User: Which surface of the target does this minibinder cover?

Target, the outer-membrane lipoprotein LolB from Sphaerotilaceae: MRRRQFHLGALAVLGATALAGCSSVPRASGADAAALAQAPRLTGKFGLIVPAGPGGQPRGQNVNASFELLGDPRRGQLEMSTPMGSLVARVSWQPGSAWVKTPDGDRAYDDIDALTQELLGEALPVQALFDWLRGRPWPQAPSRAADGTGFQQLGWQVDLRRFGDQLISAQRLNPNGSEPLATLRLKLDAPVSP

Starting binder, 94 residues: GITPSIPSGSVVIRVVGGKVTATVDFVDDRLKAEPKGIRFDSADEADLIQIVYDEDDPDDRYLVKAKLYDVVPVKGPTIFEVQNTEILSVRRLN

Predicted complex (target, then binder):
């Protein structure tokens, strides 16, 4: 089933601005924008494979995008675009809220997991990606090492054997079978420090 | 060889002089594709047939048939991007 979840591209104008040369809202947007701009920036490509369900329902997914990940697990932004640079979605989150901007409109959610489940058909552990892309588990969730090849965290098996090539692979573990519920591949544009 | 999780890749479709071609790139850049056929079924759907292989094991090749969904124009009627793919079949070639 194709999910068409977003309508209306609306420009939201926040706050009041004095016309005498002050162009920024002094409260939330200015401080948050400056903090986000100084945060580590991770860019690359990702692919997500979700196999079709029994009898082909729901339909499988095989999604590819370029990504830009900004901020940190508590307050961040994930931007996804096509290979030619068209916006697919810009996902933002902070304590107590998450939202997505698409060409078809904007939508708010209570948390990032609900957002990614609806947007991508699989709840991605976006908050953990800041650490996974550095070859390590996210410290705020339990993890288990896997014989020097990676780790398990948040129901995913993360494979670091190609980390030297800037490739991180992860599979959503299936408690009822051997086939993963989803496969995620991430390729960074440049090497990153742990 | 893997079959159930083989990716379709990132697909860009070009239409030039009535000819339809595809470029396919993978997140894992050791994977290579040789598109063999591409055909629109509608304004936003197409069929793709391609050979996929790992360049480090080039004799282990797979014929992959896929349905391309949400095919959107990027530059007029000549360049299109594919936003979702369904793998219909994978067959190992010997």

Expert: It covers LolB strands around Lys45, Asn62 and Arg185, along with loops bearing Arg59, Thr82 to Met84, and Arg162. All structures and binding effects here are computed, not measured. Each variant is built on the best design so far, called the reference, and compared with it.

User: What does D28W do?

Expert: Binder loop residue Asp28 forms a salt bridge with target Arg162 and rests against Leu167. With tryptophan, predicted affinity is far lower, and no reliable pose emerges. Lost charge pairing, added bulk or both may be responsible.

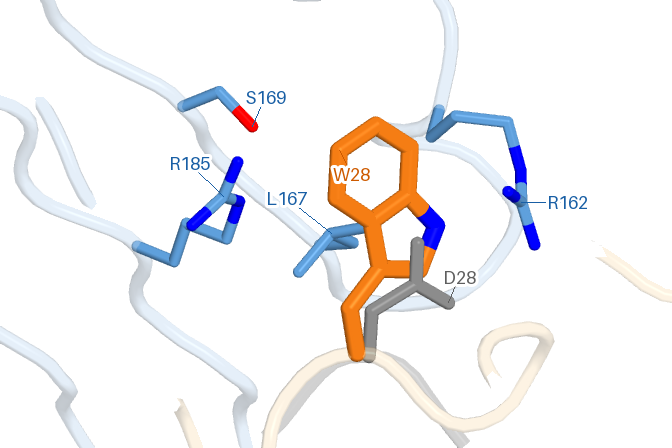
D28W near target Arg162 and Leu167, with the old side chain gray, the new one orange and target residues blue. Only one of the repeated predictions is pictured each time, with dashes for its possible hydrogen bonds; only those that persist from model to model count as bonds in the text.

User: And Y69D/E81Q?

Expert: Both are binder strand positions: Tyr69 lies against target Arg59, while Glu81 packs and hydrogen-bonds with target Thr82 and Met84. Predicted binding is greatly reduced. The complex is uncertain, and neither substitution can be singled out.

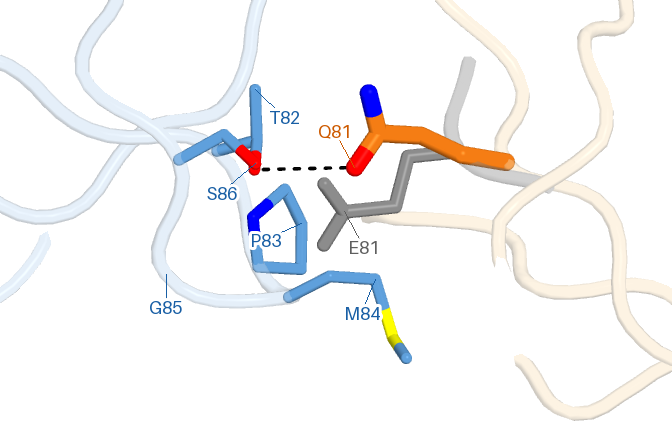
E81Q beside target Thr82, Pro83 and Met84.

User: What about R30Y/T85H?

Expert: Binder loop residue Arg30 touches target Arg162 despite their like charges, and strand residue Thr85 pairs backbone to backbone with target Asn62. The variant is predicted to bind far more weakly, with no dependable pose to show why.

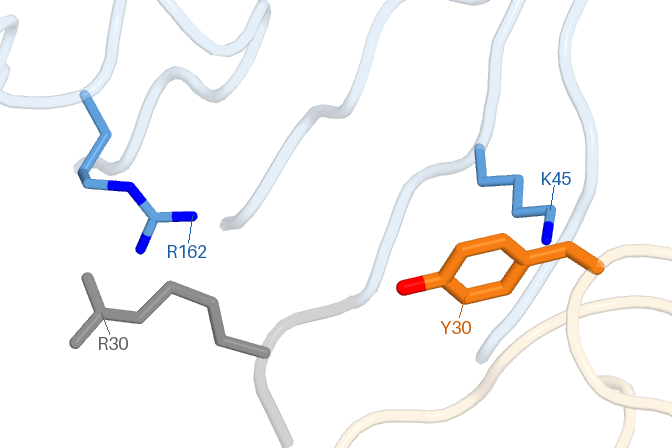
R30Y overlaid on the reference pose, near target Lys45 and Arg162.

User: How does Y69A fare?

Expert: It removes the binder ring that meets target Arg59, and is expected to reduce affinity sharply. The binder's placement becomes uncertain, suggesting that a methyl group is too small to support this contact.

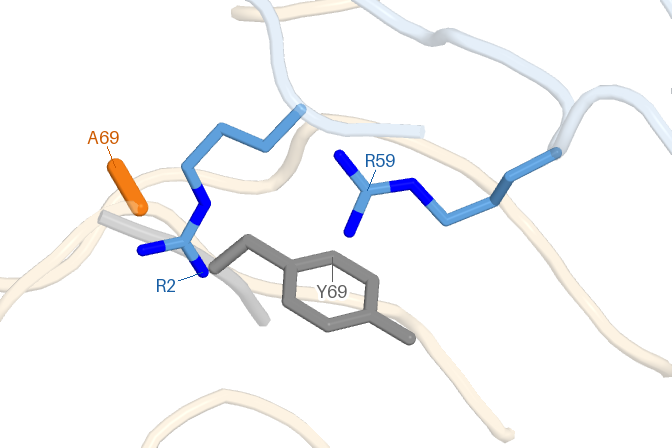
Y69A overlaid on the reference pose, near target Arg2 and Arg59.

User: And Y69K/R91E?

Expert: This replaces the same tyrosine and binder Arg91, a strand residue with no lasting target contact. Predicted binding is essentially unchanged, so the reference stays. Binder Lys69 sits near the like charge of target Arg59. Its long chain may partly stand in for the ring, though Glu91 could also compensate.

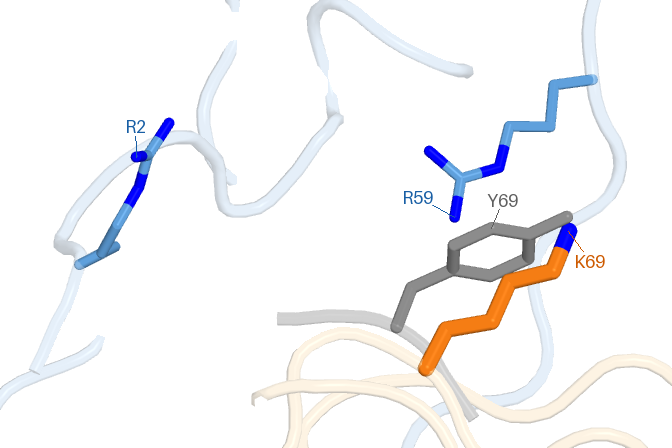
Y69K near target Arg2 and Arg59.

User: What happens with D44P?

Expert: Binder loop residue Asp44 only grazes target Arg2. Predicted affinity is much lower, and no pose is trustworthy. That faint contact hardly explains it; proline may distort the loop.

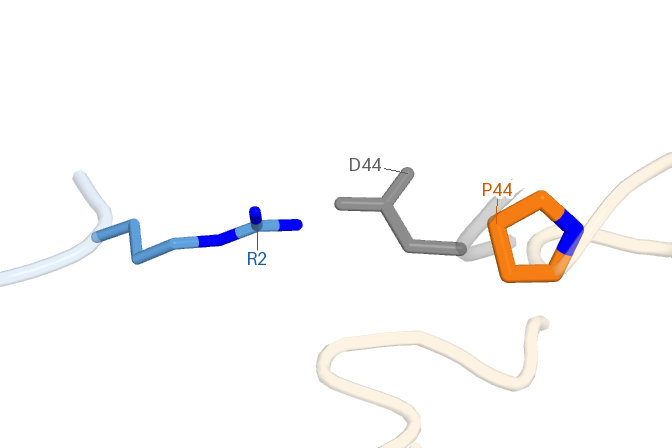
D44P overlaid on the reference pose, near target Arg2.

User: What about S10A/I38V?

Expert: In the binder's strands, Ser10 rests against target Asn64, and Ile38 has no consistent target partner. Predicted binding is improved, making this the reference. Ala10 just brushes target Asn64 and Pro83, while binder Asn84 gains a hydrogen bond to the backbone of target Gly60. A subtle change in seating may help, but neither substitution is isolated.

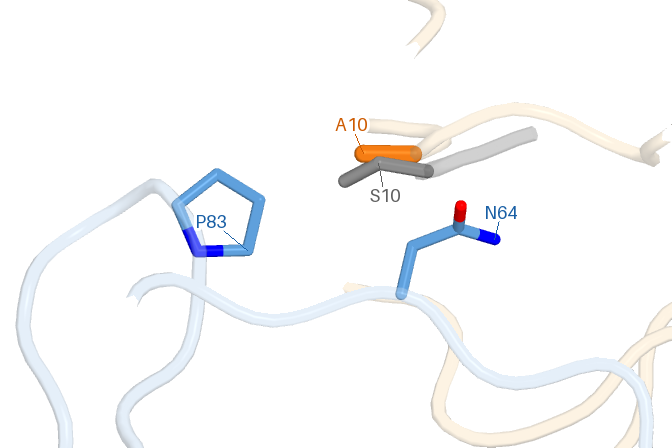
S10A beside target Asn64 and Pro83.

User: And D28W/Q83T?

Expert: Binder Asp28 pairs with target Arg162, and loop residue Gln83 skims target Val63. The variant is predicted to bind much more weakly and has no reliable pose. Judging by its earlier effect, D28W could account for this alone.

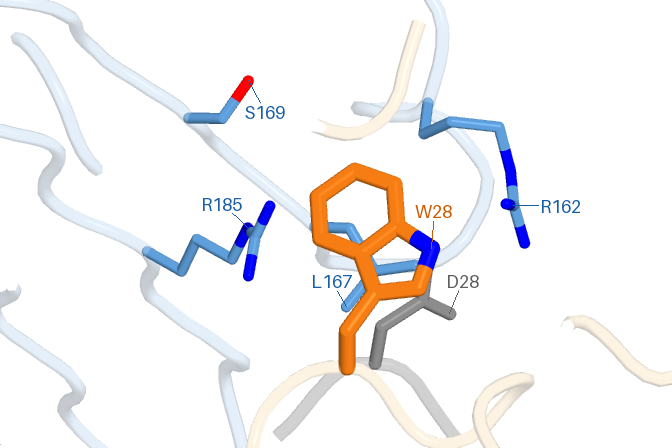
D28W among target Arg162, Leu167, Ser169 and Arg185.

User: How about Y69W/Q83F?

Expert: These alter the binder's packing against target Arg59 and its light touch on Val63. Predicted affinity is lower. Trp69 still meets target Arg59, and Phe83 lies against target Thr82 and Val88. The contacts do not explain the decline, but added packing evidently guarantees nothing.

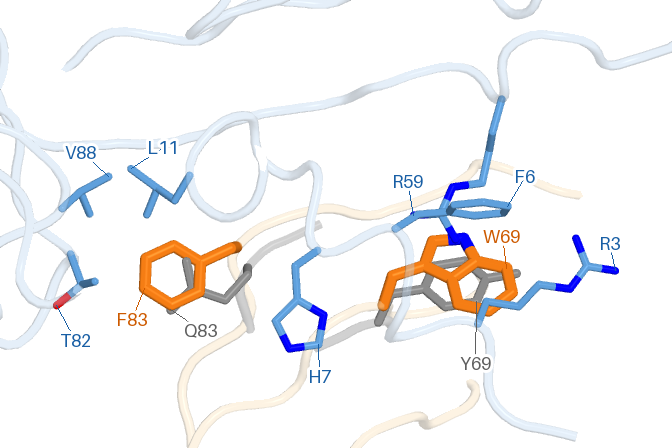
Y69W and Q83F with target residues including Arg59, Thr82 and Val88.

User: What does D28I/T85H do?

Expert: It replaces the binder's salt-bridge partner for target Arg162 and its backbone partner for target Asn62. Predicted binding is greatly reduced, leaving the pose unresolved. Isoleucine cannot form the bridge, although histidine may contribute too.

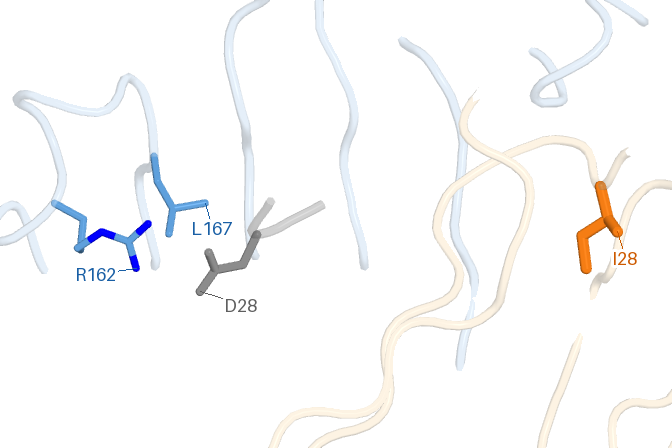
D28I overlaid on the reference pose, near target Arg162 and Leu167.

User: And T85S?

Expert: Binder Thr85, paired with the backbone of target Asn62, loses a methyl group. This is expected to enhance affinity, and it joins the reference. Ser85 keeps the pairing and adds a hydrogen bond to Asn62, perhaps because its hydroxyl turns more freely.

Elsewhere, binder Ile6 meets target Ile49, and binder Phe26 and Tyr69 gain hydrogen bonds to target Lys45 and Gly60, respectively. Binder Ser8 and Asn84 lose theirs to target Asn62 and Gly60.

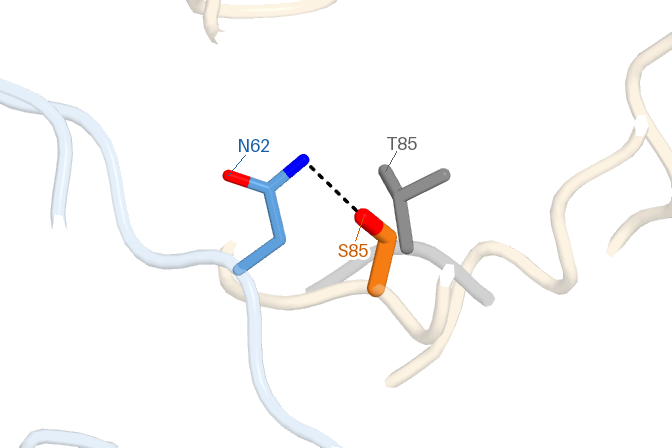
T85S beside target Asn62.

User: What about A10D/Y69F?

Expert: Binder Ala10 now rests on target Pro83, while Tyr69 touches target Arg59 and bonds to the Gly60 backbone. Predicted affinity is far lower. Both new residues keep the packing, but Phe69 lacks the hydroxyl for that bond, and several other contacts shift. The missing hydroxyl or the new charge beside Pro83 could be the cause.

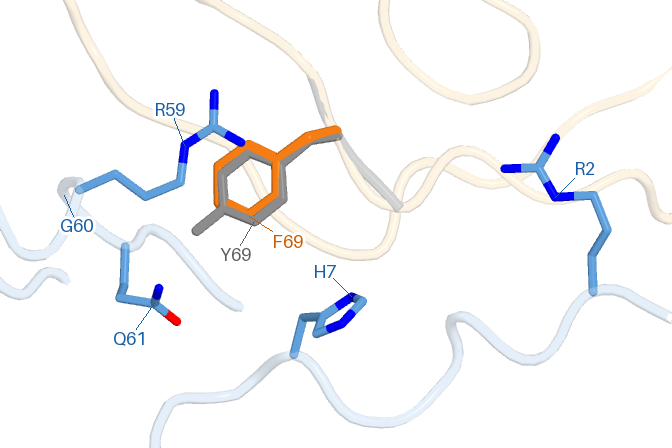
Y69F near target Arg59, Gly60 and Gln61.

User: How does I6D/P7L fare?

Expert: Binder loop residue Ile6 touches target Ile49 and bonds through its backbone to target Arg185; Pro7 grazes target Ile49 and Asn62. The variant is predicted to bind more tightly and becomes the reference. Asp6 forms a salt bridge with Arg185, and the Leu7 backbone bonds to Asn62. Binder Ser5 also engages target Thr183 and Arg185, though some packing against target Pro83 and Lys45 is lost. Both substitutions plausibly help: one complements a positive charge, and the other supplies the backbone NH that proline lacks.

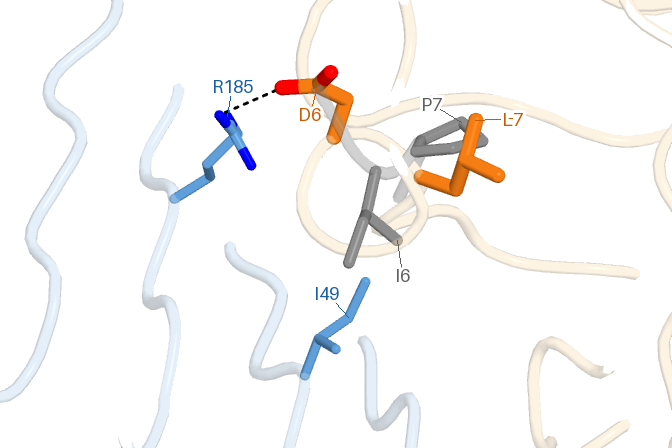
I6D and P7L near target Ile49 and Arg185.

User: And E81Q/N84L?

Expert: Binder Glu81 bonds to target Thr82 and Met84, while strand residue Asn84 touches target Gln61 and bonds to the Asn62 backbone. Predicted binding is sharply reduced. Gln81 keeps its packing and the Met84 bond but loses the bond to Thr82. Leu84 leaves Gln61 and bonds to Asn62 through its own backbone. Binder Glu45 and Tyr69 also lose polar links to target Arg59 and Gly60, so a thinner polar network is the likely reason.

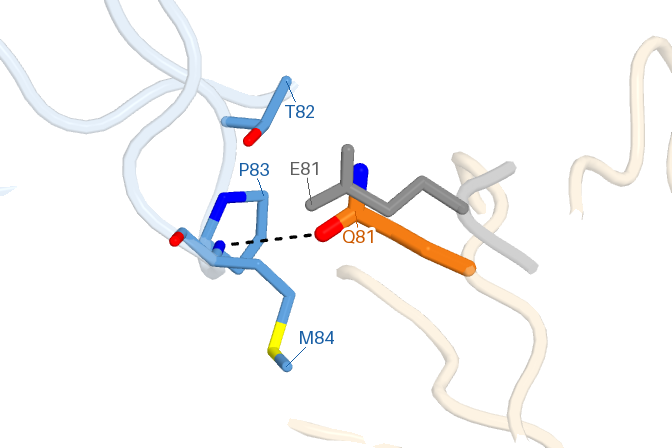
E81Q beside target Thr82, Pro83 and Met84.

User: What happens with R30E/I79R?

Expert: Binder Arg30 sits against target Arg162, and strand residue Ile79 makes no persistent target contact. The pair is expected to reduce affinity greatly, and gives no dependable pose. Glutamate looks complementary to Arg162, but losing arginine's packing or disturbing the strand at position 79 may outweigh that.

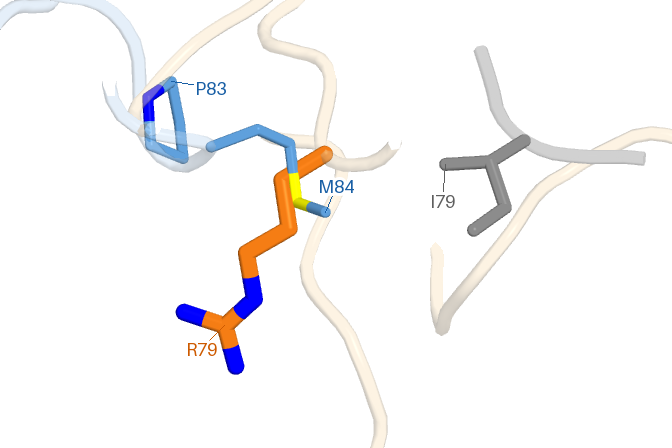
I79R overlaid on the reference pose, near target Pro83 and Met84.

User: And D28L/Y69E?

Expert: Binder Asp28 bridges to target Arg162, and Tyr69 engages target Arg59 and Gly60. Predicted affinity is much lower, with the complex uncertain. Both losses probably matter, since each position is sensitive when changed alone.

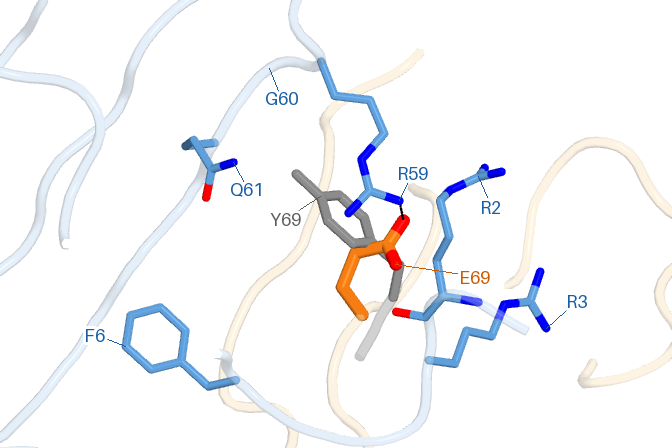
Y69E near target Arg59, Gly60 and Gln61.

User: Which design ranks best overall?

Expert: The one carrying I6D/P7L/S10A/I38V/T85S, whose predicted affinity is far higher than the starting binder's and whose interface is modelled with confidence.

Its sequence: GITPSDLSGAVVIRVVGGKVTATVDFVDDRLKAEPKGVRFDSADEADLIQIVYDEDDPDDRYLVKAKLYDVVPVKGPTIFEVQNSEILSVRRLN

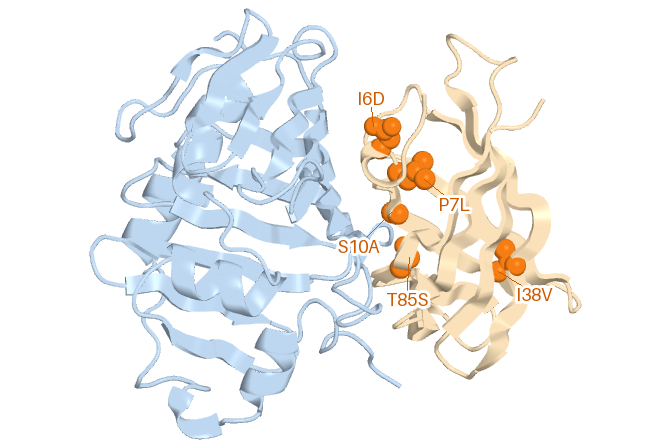
The whole final complex, with the target pale blue, the binder pale orange and side chains that differ from the start as orange spheres.

User: What does this target want from a binder?

Expert: The predictions favor acidic side chains facing its basic surface: binder Asp6, Asp25, Asp28, Asp29 and Glu45 pair with target Arg185, Lys45, Arg162, Lys187 and Arg59, respectively. They also favor hydrogen bonds around target Asn62, from a small hydroxyl side chain at binder position 85, Asn84 and an available backbone at position 7. Binder Tyr69 offers both a ring and a hydroxyl to target Arg59 and Gly60, and binder Glu81 holds the target's Thr82 loop. Binder valines 12, 27 and 74 supply nonpolar packing, although no variant probes them.

The clearest things to avoid in the binder are hydrophobic replacements for Asp28, alanine at 69 and proline at 44. Acids at 69, glutamine at 81 and histidine at 85 also look unfavorable, but that evidence comes only from paired substitutions.